Biochemist: Our target is a Streptomyces protein containing a CdiI immunity protein domain. Which surface does the nanobody cover?

Target: MNQQEVQALLDLIHLDGRVDDLAAAARSASGGRIDEVAHLSPERAIGVLDKFLSGSVSARELTEWAEVVHSLDTIGVTEEHEDLLIQLLFEISTPELFYEISAETCSRWIARLRQAIS

Starting binder: EVQLLESGGGLVQPGGSLRLSCAASGFISENYPDSWVRQAPGKGPEWVSGIGVENNKPYYAASVKGRFTISRDNSKNTLYLQMNSLRAEDTAVYYCARHEGVNDSDEDPPRGQGTLVTVSS

This is the structural model for those sequences.
């Protein structure tokens, strides 16, 4: 996988742009590969949740981010926190079964993620 | 239209075992992970377990790790949860969460009625 393809995965993980464009680029870069190349960490997840809290991304965009990140085999989660990060991705991507995406739910997740890395 | 049917719940003594099934009628995407969610009476929903896309890697909430095993049989379009060493706190209605794939904005995700697990002396 070349440097541009890895950057496309990282841009999606950080939600650095429009989620629709980032998802398309990341799917193209993944190309059906199954090896993990880039990783979601608690720090990176906190960064994305902060973008929601600041108003930079909508609830729909955050949910789509979680769906795409969770669906790509080339994106893993850091091993030390994998159950927590997978739980985050499941819950954020399926708010109809868990909690509405809101400032309260995102703040609660940020607190949990910060506690896990402290 | 996809329908989910959870089954396998029932009344069991502490320390007992149950195996839950979630059968789907219709297309479920193999490109998205599946999970089990439970809801105890008067409580909010709780994620219990999930299974990865291609690698079938299992993940568990701390409260069930070591006691529950998630699995999936794509040939039967069915998700399973083997529950061992059951405790009173496992009493809940259990639901599966499965994806239809790339959603258009107008479709609700599939829902089942759930299956009740009661762990009681």
């Amino acid at each position: 996988m070349n440097q541009q393809e890895v950057q496309a995965l990282l841009d999606l993980i950080h939600l650095d742009g429009r989620v629709d464009d980032l998802a398309a680029a990341a799917r193209s870069a993944s190309g059906g590969r199954i090896d993990e190349v880039a990783h979601l960490s608690p720090e990176r997840a906190i960064g994305v949740l902060d973008k929601f809290l600041s108003g930079s991304v909508s609830a729909r965009e955050l949910t789509e981010w979680a769906e795409v990140v969770h669906s790509l085999d080339t994106i893993g989660v850091t091993e030390e926190h994998e159950d927590l990060l997978i739980q985050l991705l499941f819950e954020i991507s399926t708010p109809e079964l868990f909690y509405e995406i809101s400032a309260e739910t995102c703040s609660r997740w940020i607190a949990r993620l910060r506690q896990a890395i402290s | 239209e996809v329908q989910l049917l959870e089954s396998g719940g029932g009344l069991v003594q502490p320390g007992g075992s149950l195996r839950l099934s979630c059968a789907a009628s219709g297309f479920i995407s193999e490109n998205y992970p599946d999970s089990w969610v439970r809801q105890a009476p008067g409580k909010g929903p709780e994620w219990v377990s999930g299974i990865g896309v291609e690698n079938n890697k299992p993940y568990y909430a701390a409260s069930v790790k070591g006691r529950f095993t998630i699995s999936r049989d794509n040939s039967k379009n069915t998700l399973y949860l083997q529950m061992n060493s059951l405790r009173a706190e496992d009493t809940a209605v259990y639901y599966c969460a499965r994806h239809e794939g790339v959603n258009d904005s107008d479709e609700d995700p599939p829902r089942g009625q759930g299956t009740l697990v009661t762990v009681s002396s």

Structural biologist: A largely helical, acidic face with a hydrophobic patch around the target's Ile86, Phe90 and Phe98. Every structure and binding outcome here is computed, not measured. Numbering runs sequentially along each chain, without an antibody scheme.

Biochemist: The first candidate is E54K. The binder's Glu54, in CDR2, sits near the similarly charged target Asp73. Does the replacement reduce the binder's hold?

Structural biologist: No, the predicted hold becomes firmer. Lys54 rests against target Ile34, and its backbone hydrogen-bonds to target Asp73. Removing a negative charge from acidic surroundings probably helps. This becomes the current lead.

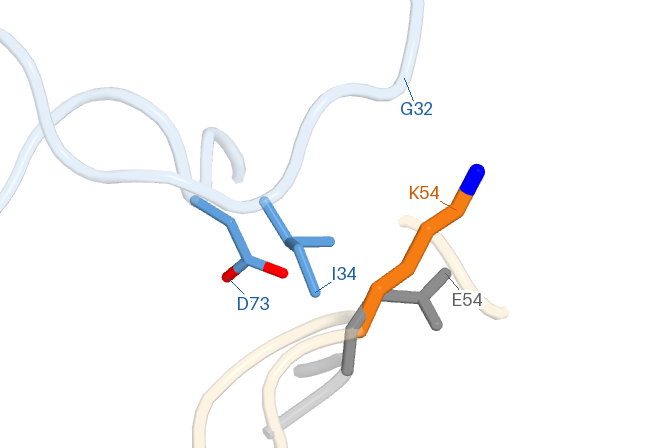
E54K beside target Gly32, Ile34 and Asp73, with the old side chain gray, the new one orange and target residues blue. These views use one predicted model apiece and draw its polar contacts as dashes; a bond that most other predictions lack is treated as absent in the text.

Biochemist: Lys54's CDR2 neighbour, Asn55, also touches and hydrogen-bonds to target Asp73. Do K54G and N55D leave the target bound more firmly than the current lead does?

Structural biologist: No, about as firmly in the prediction, so neither is kept. Gly54 only grazes target Asp73, and Asp55 approaches the like charge of target Glu36. These contacts don't explain why the pair is tolerated.

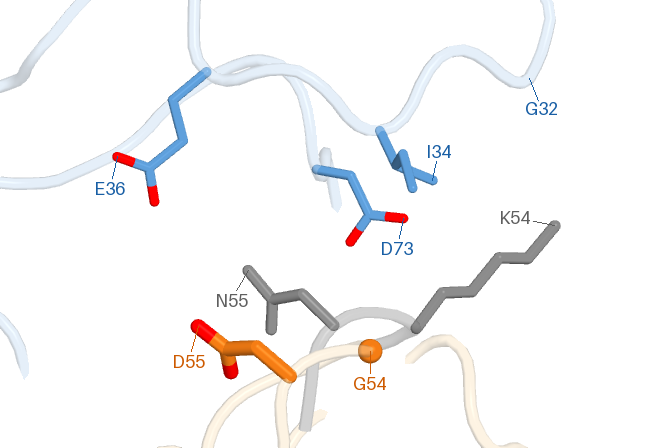
K54G and N55D with target Gly32, Ile34, Glu36 and Asp73.

Biochemist: In CDR1, neither Ser29 nor Asp34 touches the target consistently. How do S29L and D34L affect the bound state?

Structural biologist: It is predicted to be stabilised, and both join the current lead. Leu29 has no lasting contact and Leu34 just brushes target Phe90, but the binder shifts. Its Pro33 and His99 reach target Phe90 and its Trp47 meets target Glu91, while its Tyr32 leaves target Glu67 and Ser71. The benefit may come from this reseating, and neither leucine can be credited alone.

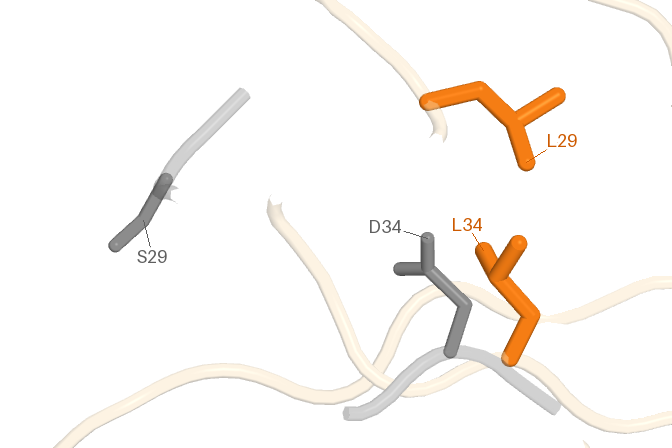
D34L and S29L, with no target residue near enough to draw.

Biochemist: The binder's Lys57, in CDR2, forms a salt bridge with target Glu82. Its His99, in CDR3, lies against target Phe90 and Thr94, hydrogen-bonding to the latter. Do K57V and H99Y reduce the hold?

Structural biologist: Yes, the computed hold is greatly reduced. Val57 has no lasting contact, and Tyr99 lies against target Glu67 instead. Losing both the salt bridge and the histidine's interactions is a plausible cause.

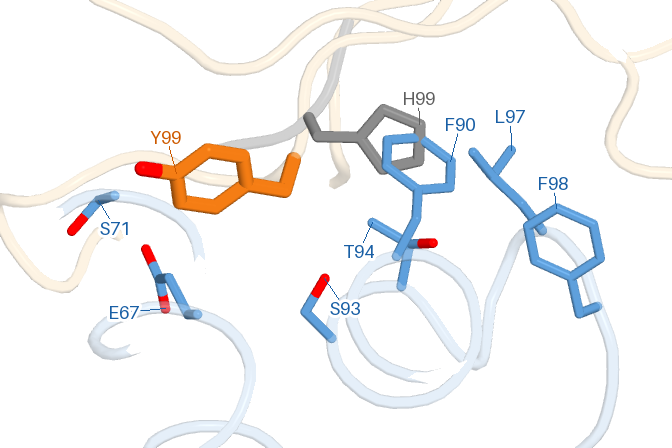
H99Y among target residues including Glu67, Phe90 and Thr94.

Biochemist: The binder's Leu34 brushes target Phe90, and its Tyr59, in CDR2, covers target Glu82 and Ile86. Do L34G and Y59W give firmer binding than the current lead?

Structural biologist: No, predicted binding is much weaker. Gly34 still brushes Phe90, while Trp59 keeps the tyrosine's partners and adds target His70 and a hydrogen bond to Glu82. That doesn't account for the drop, though glycine may loosen CDR1, or the larger ring may fit awkwardly.

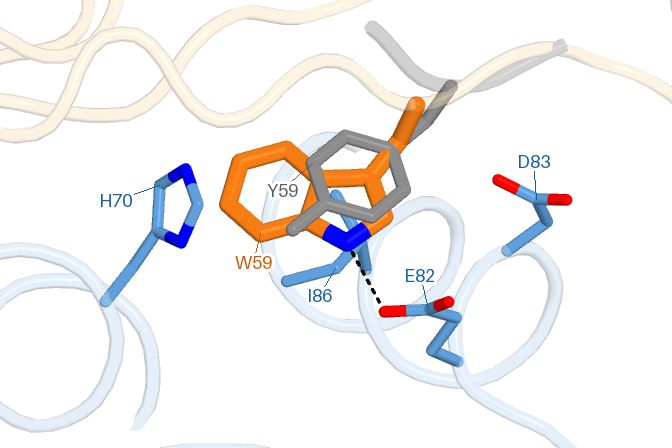
Y59W with target His70, Glu82, Asp83 and Ile86.

Biochemist: What do S35W and Y59K do to the bound state? Ser35, in CDR1, lightly touches target Phe90, and Tyr59 lies over target Glu82 and Ile86.

Structural biologist: The modelled state is strongly destabilised, and the binder cannot be placed reliably, so there are no new contacts to read. Tryptophan may crowd the site, and lysine may be a poor substitute for a flat ring, even near acidic residues.

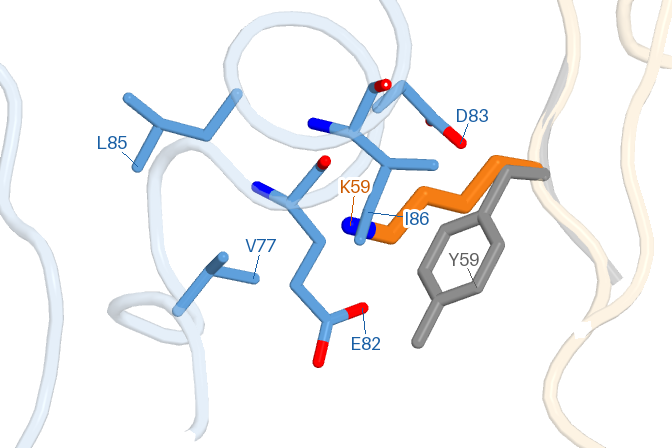
Y59K laid onto the earlier design's pose, with target Val77, Glu82, Asp83, Leu85 and Ile86.

Biochemist: Pro58 in CDR2 only skims target Asp83. Does P58E weaken the hold?

Structural biologist: Yes, the expected hold is weaker. Glu58 skims the same residue. An extra negative charge near that aspartate, or the loss of proline's backbone restraint, could be responsible.

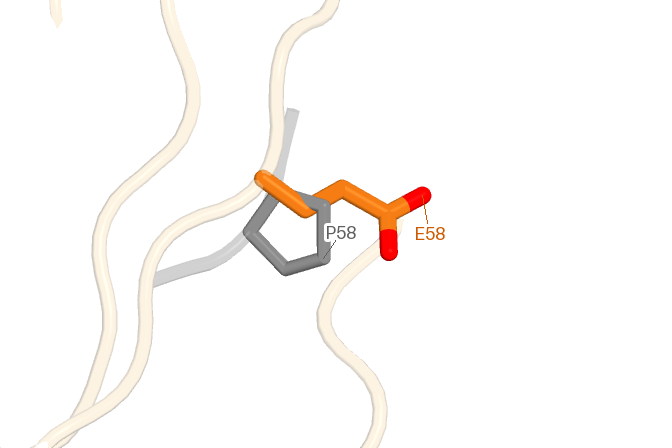
P58E, with no target residue close enough to show.

Biochemist: Y59V and H99Y replace the binder's ring on target Glu82 and Ile86 and its histidine on target Phe90 and Thr94. Is the target held more firmly?

Structural biologist: No, far less firmly, by prediction. Val59 touches target Glu82, Asp83 and Ile86. Tyr99 touches target His70, Phe90 and Ser93, but lacks the hydrogen bond to Thr94. That loss and valine's smaller surface may both contribute.

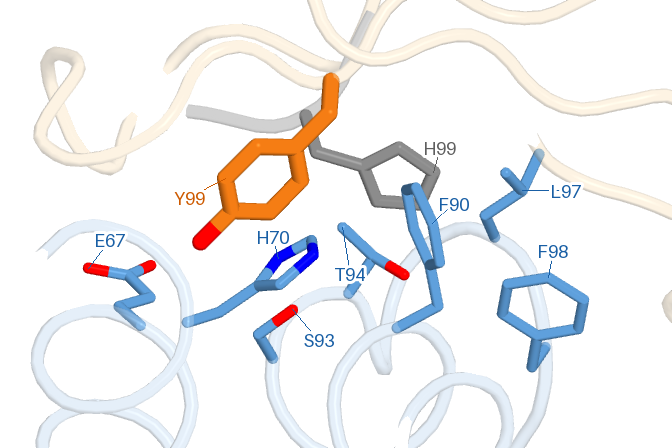
H99Y among target residues including His70, Phe90, Ser93 and Thr94.

Biochemist: In the current lead's pose, Lys54 leans on target Asp73 and hydrogen-bonds to the backbone of target Leu72 and Ile75. How does the reversal K54E affect the bound state?

Structural biologist: It is destabilised in the model. Glu54 finds no steady partner, probably because a carboxylate cannot donate hydrogen bonds to backbone carbonyls and is repelled by nearby acids.

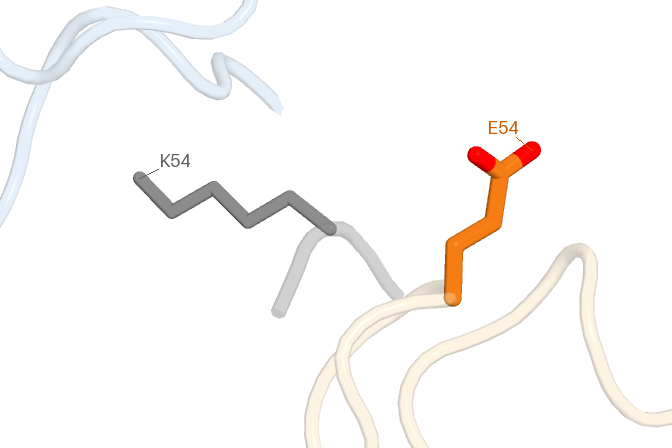
K54E with the old binder laid onto the new pose and no target residue near enough to draw.

Biochemist: K54M changes that same hydrogen-bonding lysine, and D108E changes a CDR3 aspartate pressed against the like charge of target Glu96. Do they reduce the hold?

Structural biologist: Yes, the predicted hold is reduced. Met54 and Glu108 make only glancing contact with target Asp73 and Glu96, respectively. Methionine cannot reproduce the lysine's hydrogen bonds, which may matter, but the two effects aren't separated.

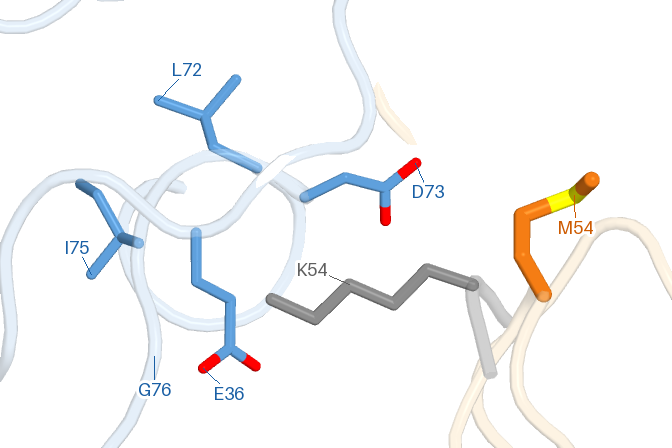
K54M with target Glu36, Leu72, Asp73, Ile75 and Gly76.

Biochemist: Gly101 in CDR3 has no persistent target contact. Does G101L bind more firmly than the current lead?

Structural biologist: No, computed binding is about the same, and glycine stays. Leu101 has no persistent contact either, so the added hydrophobic surface presumably goes unused.

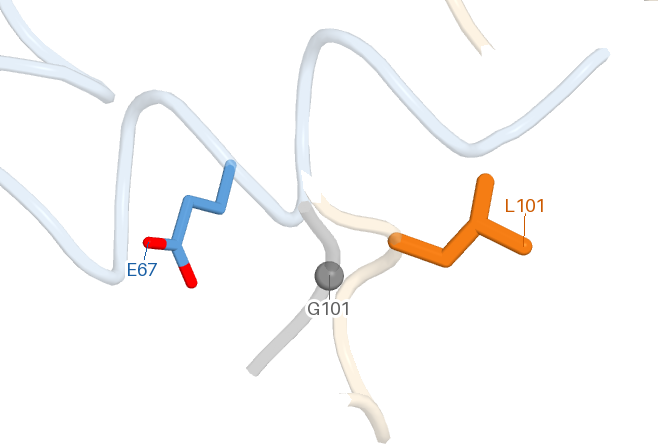
G101L beside target Glu67.

Biochemist: Pro33 in CDR1 sits against target His70 and Phe90. What is the impact of P33L on the bound state?

Structural biologist: It is predicted to be destabilised. Leu33 keeps both partners, although the binder's Asp108 parts from target Glu96. Proline's compact, rigid ring may shape the loop in a way leucine cannot.

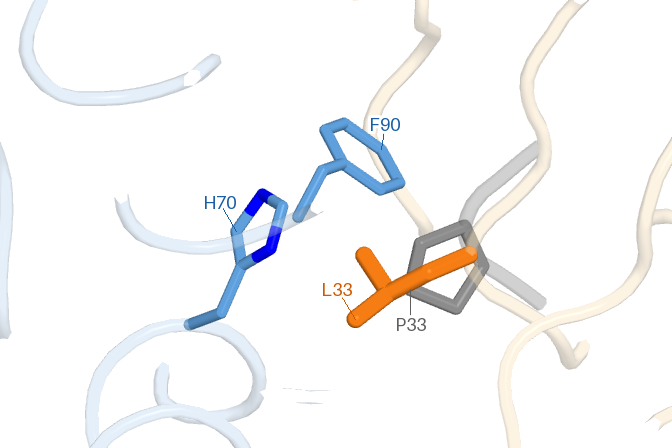
P33L with target His70 and Phe90.

Biochemist: Take S35G with Y59D, changing the serine that skims target Phe90 and the tyrosine over target Glu82 and Ile86. Does the hold weaken?

Structural biologist: Yes, the predicted hold weakens sharply, and no dependable arrangement emerges. Aspartate would remove the ring and put negative charge near target Glu82 and Asp83, a likely penalty, though glycine may contribute too.

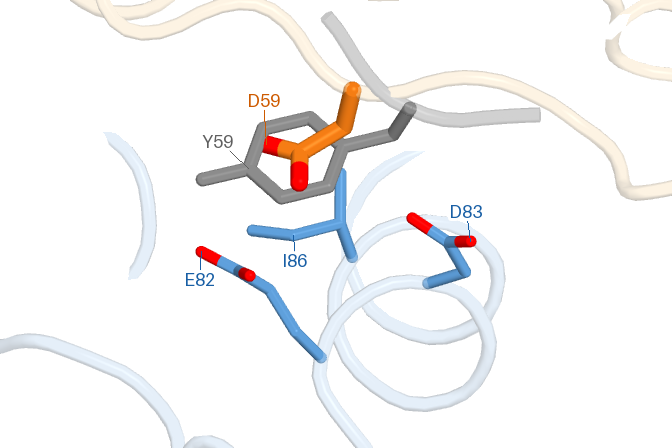
Y59D with target Glu82, Asp83 and Ile86.

Biochemist: The binder's Pro33 meets target His70 and Phe90, while its Val102, in CDR3, just reaches target Arg27. Do P33V and V102G leave the target more firmly bound?

Structural biologist: No, much less firmly in the model. Val33 keeps the proline's partners, Gly102 has no stable contact, and the binder's Trp47 leaves target Glu91. Both replacements could make their loops more flexible, raising the cost of settling onto the target.

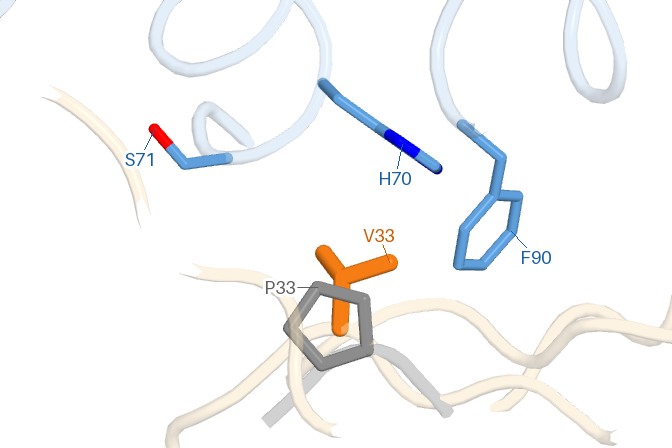
P33V with target His70, Ser71 and Phe90.

Biochemist: How does the bound state respond to L34A and Y59D, at the leucine grazing target Phe90 and the tyrosine covering target Glu82 and Ile86?

Structural biologist: It is computed to be greatly destabilised, with no trustworthy placement of the binder. Both candidates containing Asp59 behave this way, suggesting that an acid suits this patch poorly, although neither tests it alone.

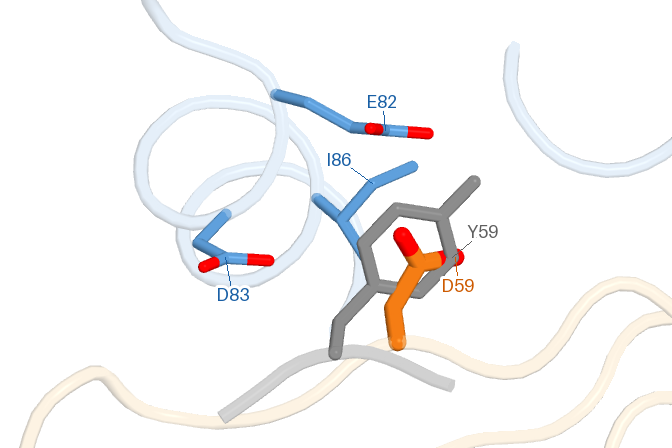
Y59D beside target Glu82, Asp83 and Ile86.

Biochemist: The binder's Ser35 and its Ala97, in CDR3, scarcely reach target Phe90 and Leu97, respectively. Do S35L and A97V reduce the hold?

Structural biologist: Yes, the modelled hold is reduced. Both larger side chains now press on those partners, but the binder's Pro45 loses target Phe98, and its His99 no longer rests against target Thr94. Added bulk may push neighbouring contacts apart.

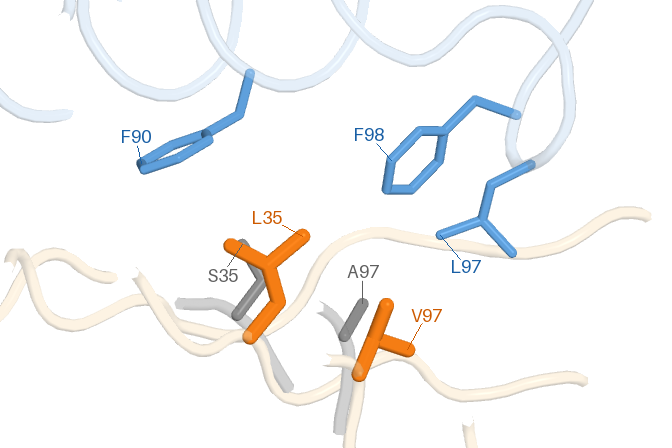
S35L and A97V with target Phe90, Leu97 and Phe98.

Biochemist: K57V and V102G replace the lysine paired with target Glu82 and the valine grazing target Arg27. Is binding firmer than in the current lead?

Structural biologist: No, it is predicted to be weaker. Val57 has no steady partner. Gly102's backbone hydrogen-bonds to target Glu67, but the binder's Pro33 and His99 both leave target Phe90. The new bond probably cannot repay the lost salt bridge and packing.

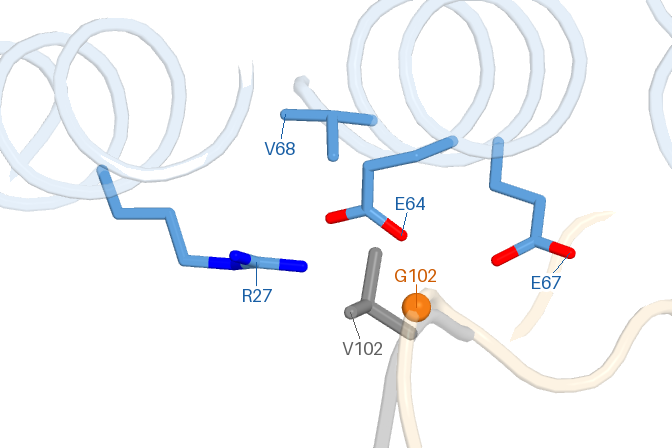
V102G with target Arg27, Glu64, Glu67 and Val68.

Biochemist: What happens to the bound state with P33L and G101N? The proline contacts target His70 and Phe90, and the glycine has no regular partner.

Structural biologist: The predicted state is destabilised. Leu33 keeps those contacts, Asn101 gains none, and the binder's His99 loses its hydrogen bond to target Thr94. P33L fares similarly alone, so it may be enough to explain this.

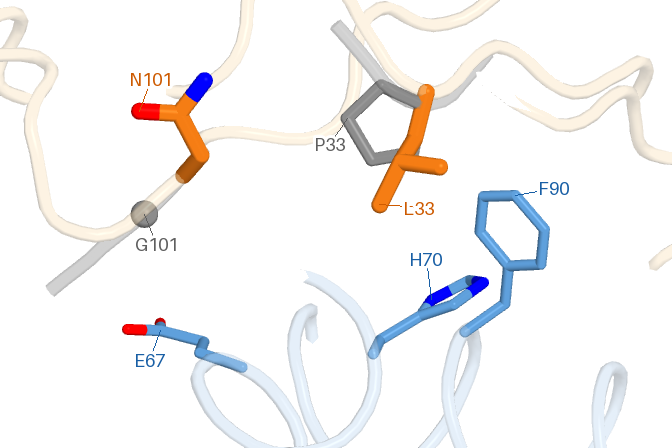
P33L and G101N with target Glu67, His70 and Phe90.

Biochemist: The binder's His99 contacts target Phe90 and hydrogen-bonds to target Thr94, while its Gly101 remains unengaged. Do H99Q and G101N reduce the hold?

Structural biologist: No, the predicted hold becomes firmer, and both are kept. The binder shifts, with Gln99 nestling among target Glu67, Phe90, Ser93 and Thr94 and hydrogen-bonding to the target's His70, Ser93 and Glu67 backbone. Asn101 only brushes target Glu67. Target Phe90 gains the binder's Ala97 and loses its Pro33. Glutamine's flexible amide, both donor and acceptor, plausibly suits this polar site, but it is never tested without Asn101.

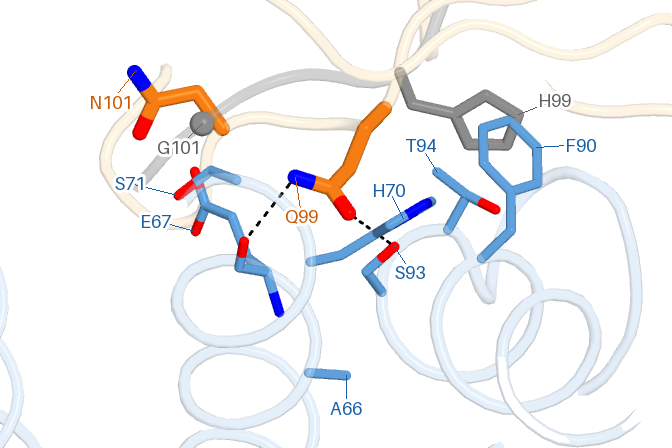
H99Q and G101N among target residues including Glu67, His70, Phe90, Ser93 and Thr94.

Biochemist: Which candidate is best overall?

Structural biologist: That one, carrying S29L, D34L, E54K, H99Q and G101N. Its predicted binding is far better than the starting binder's, and its interface is modelled with confidence.

Final binder: EVQLLESGGGLVQPGGSLRLSCAASGFILENYPLSWVRQAPGKGPEWVSGIGVKNNKPYYAASVKGRFTISRDNSKNTLYLQMNSLRAEDTAVYYCARQENVNDSDEDPPRGQGTLVTVSS

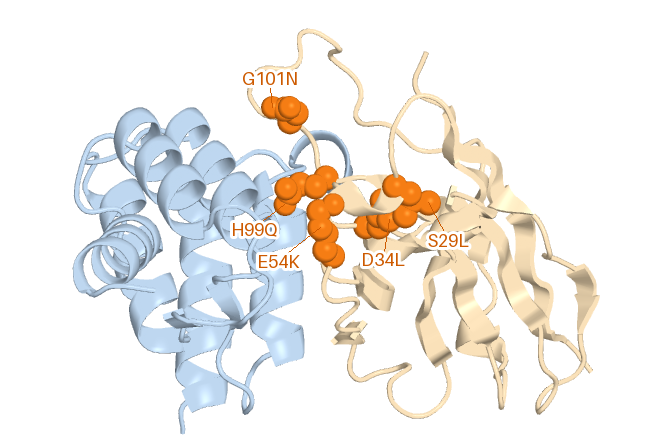
The whole final complex, with the target pale blue, the binder pale orange and side chains that differ from the start as orange spheres.

Biochemist: So what does this target want from a binder?

Structural biologist: The predictions favour a hydrophobic centre with polar partners around it. The binder's framework Val37, Pro45 and Trp47 cover target Phe98, while its Trp47 and small Ser35 and Ala97 meet target Phe90. They favour tyrosine at binder position 59, over target Glu82 and Ile86, proline at 33, against target His70, and hydrogen-bonding glutamine at 99, accompanied by Asn101. Leucines at 29 and 34 appear to help indirectly, as a pair.

Along the acidic rim, the favoured binder places Lys54 by target Asp73, Lys57 now with target Glu36, and Lys65 with target Asp83, although Gly54 with Asp55 is tolerated. The predictions argue against acids at binder positions 54, 58 and probably 59, and against enlarging 35 and 97 together. Tyrosine at 99, valine at 57 and glycine at 102 also look unfavourable, though each appears only in paired replacements.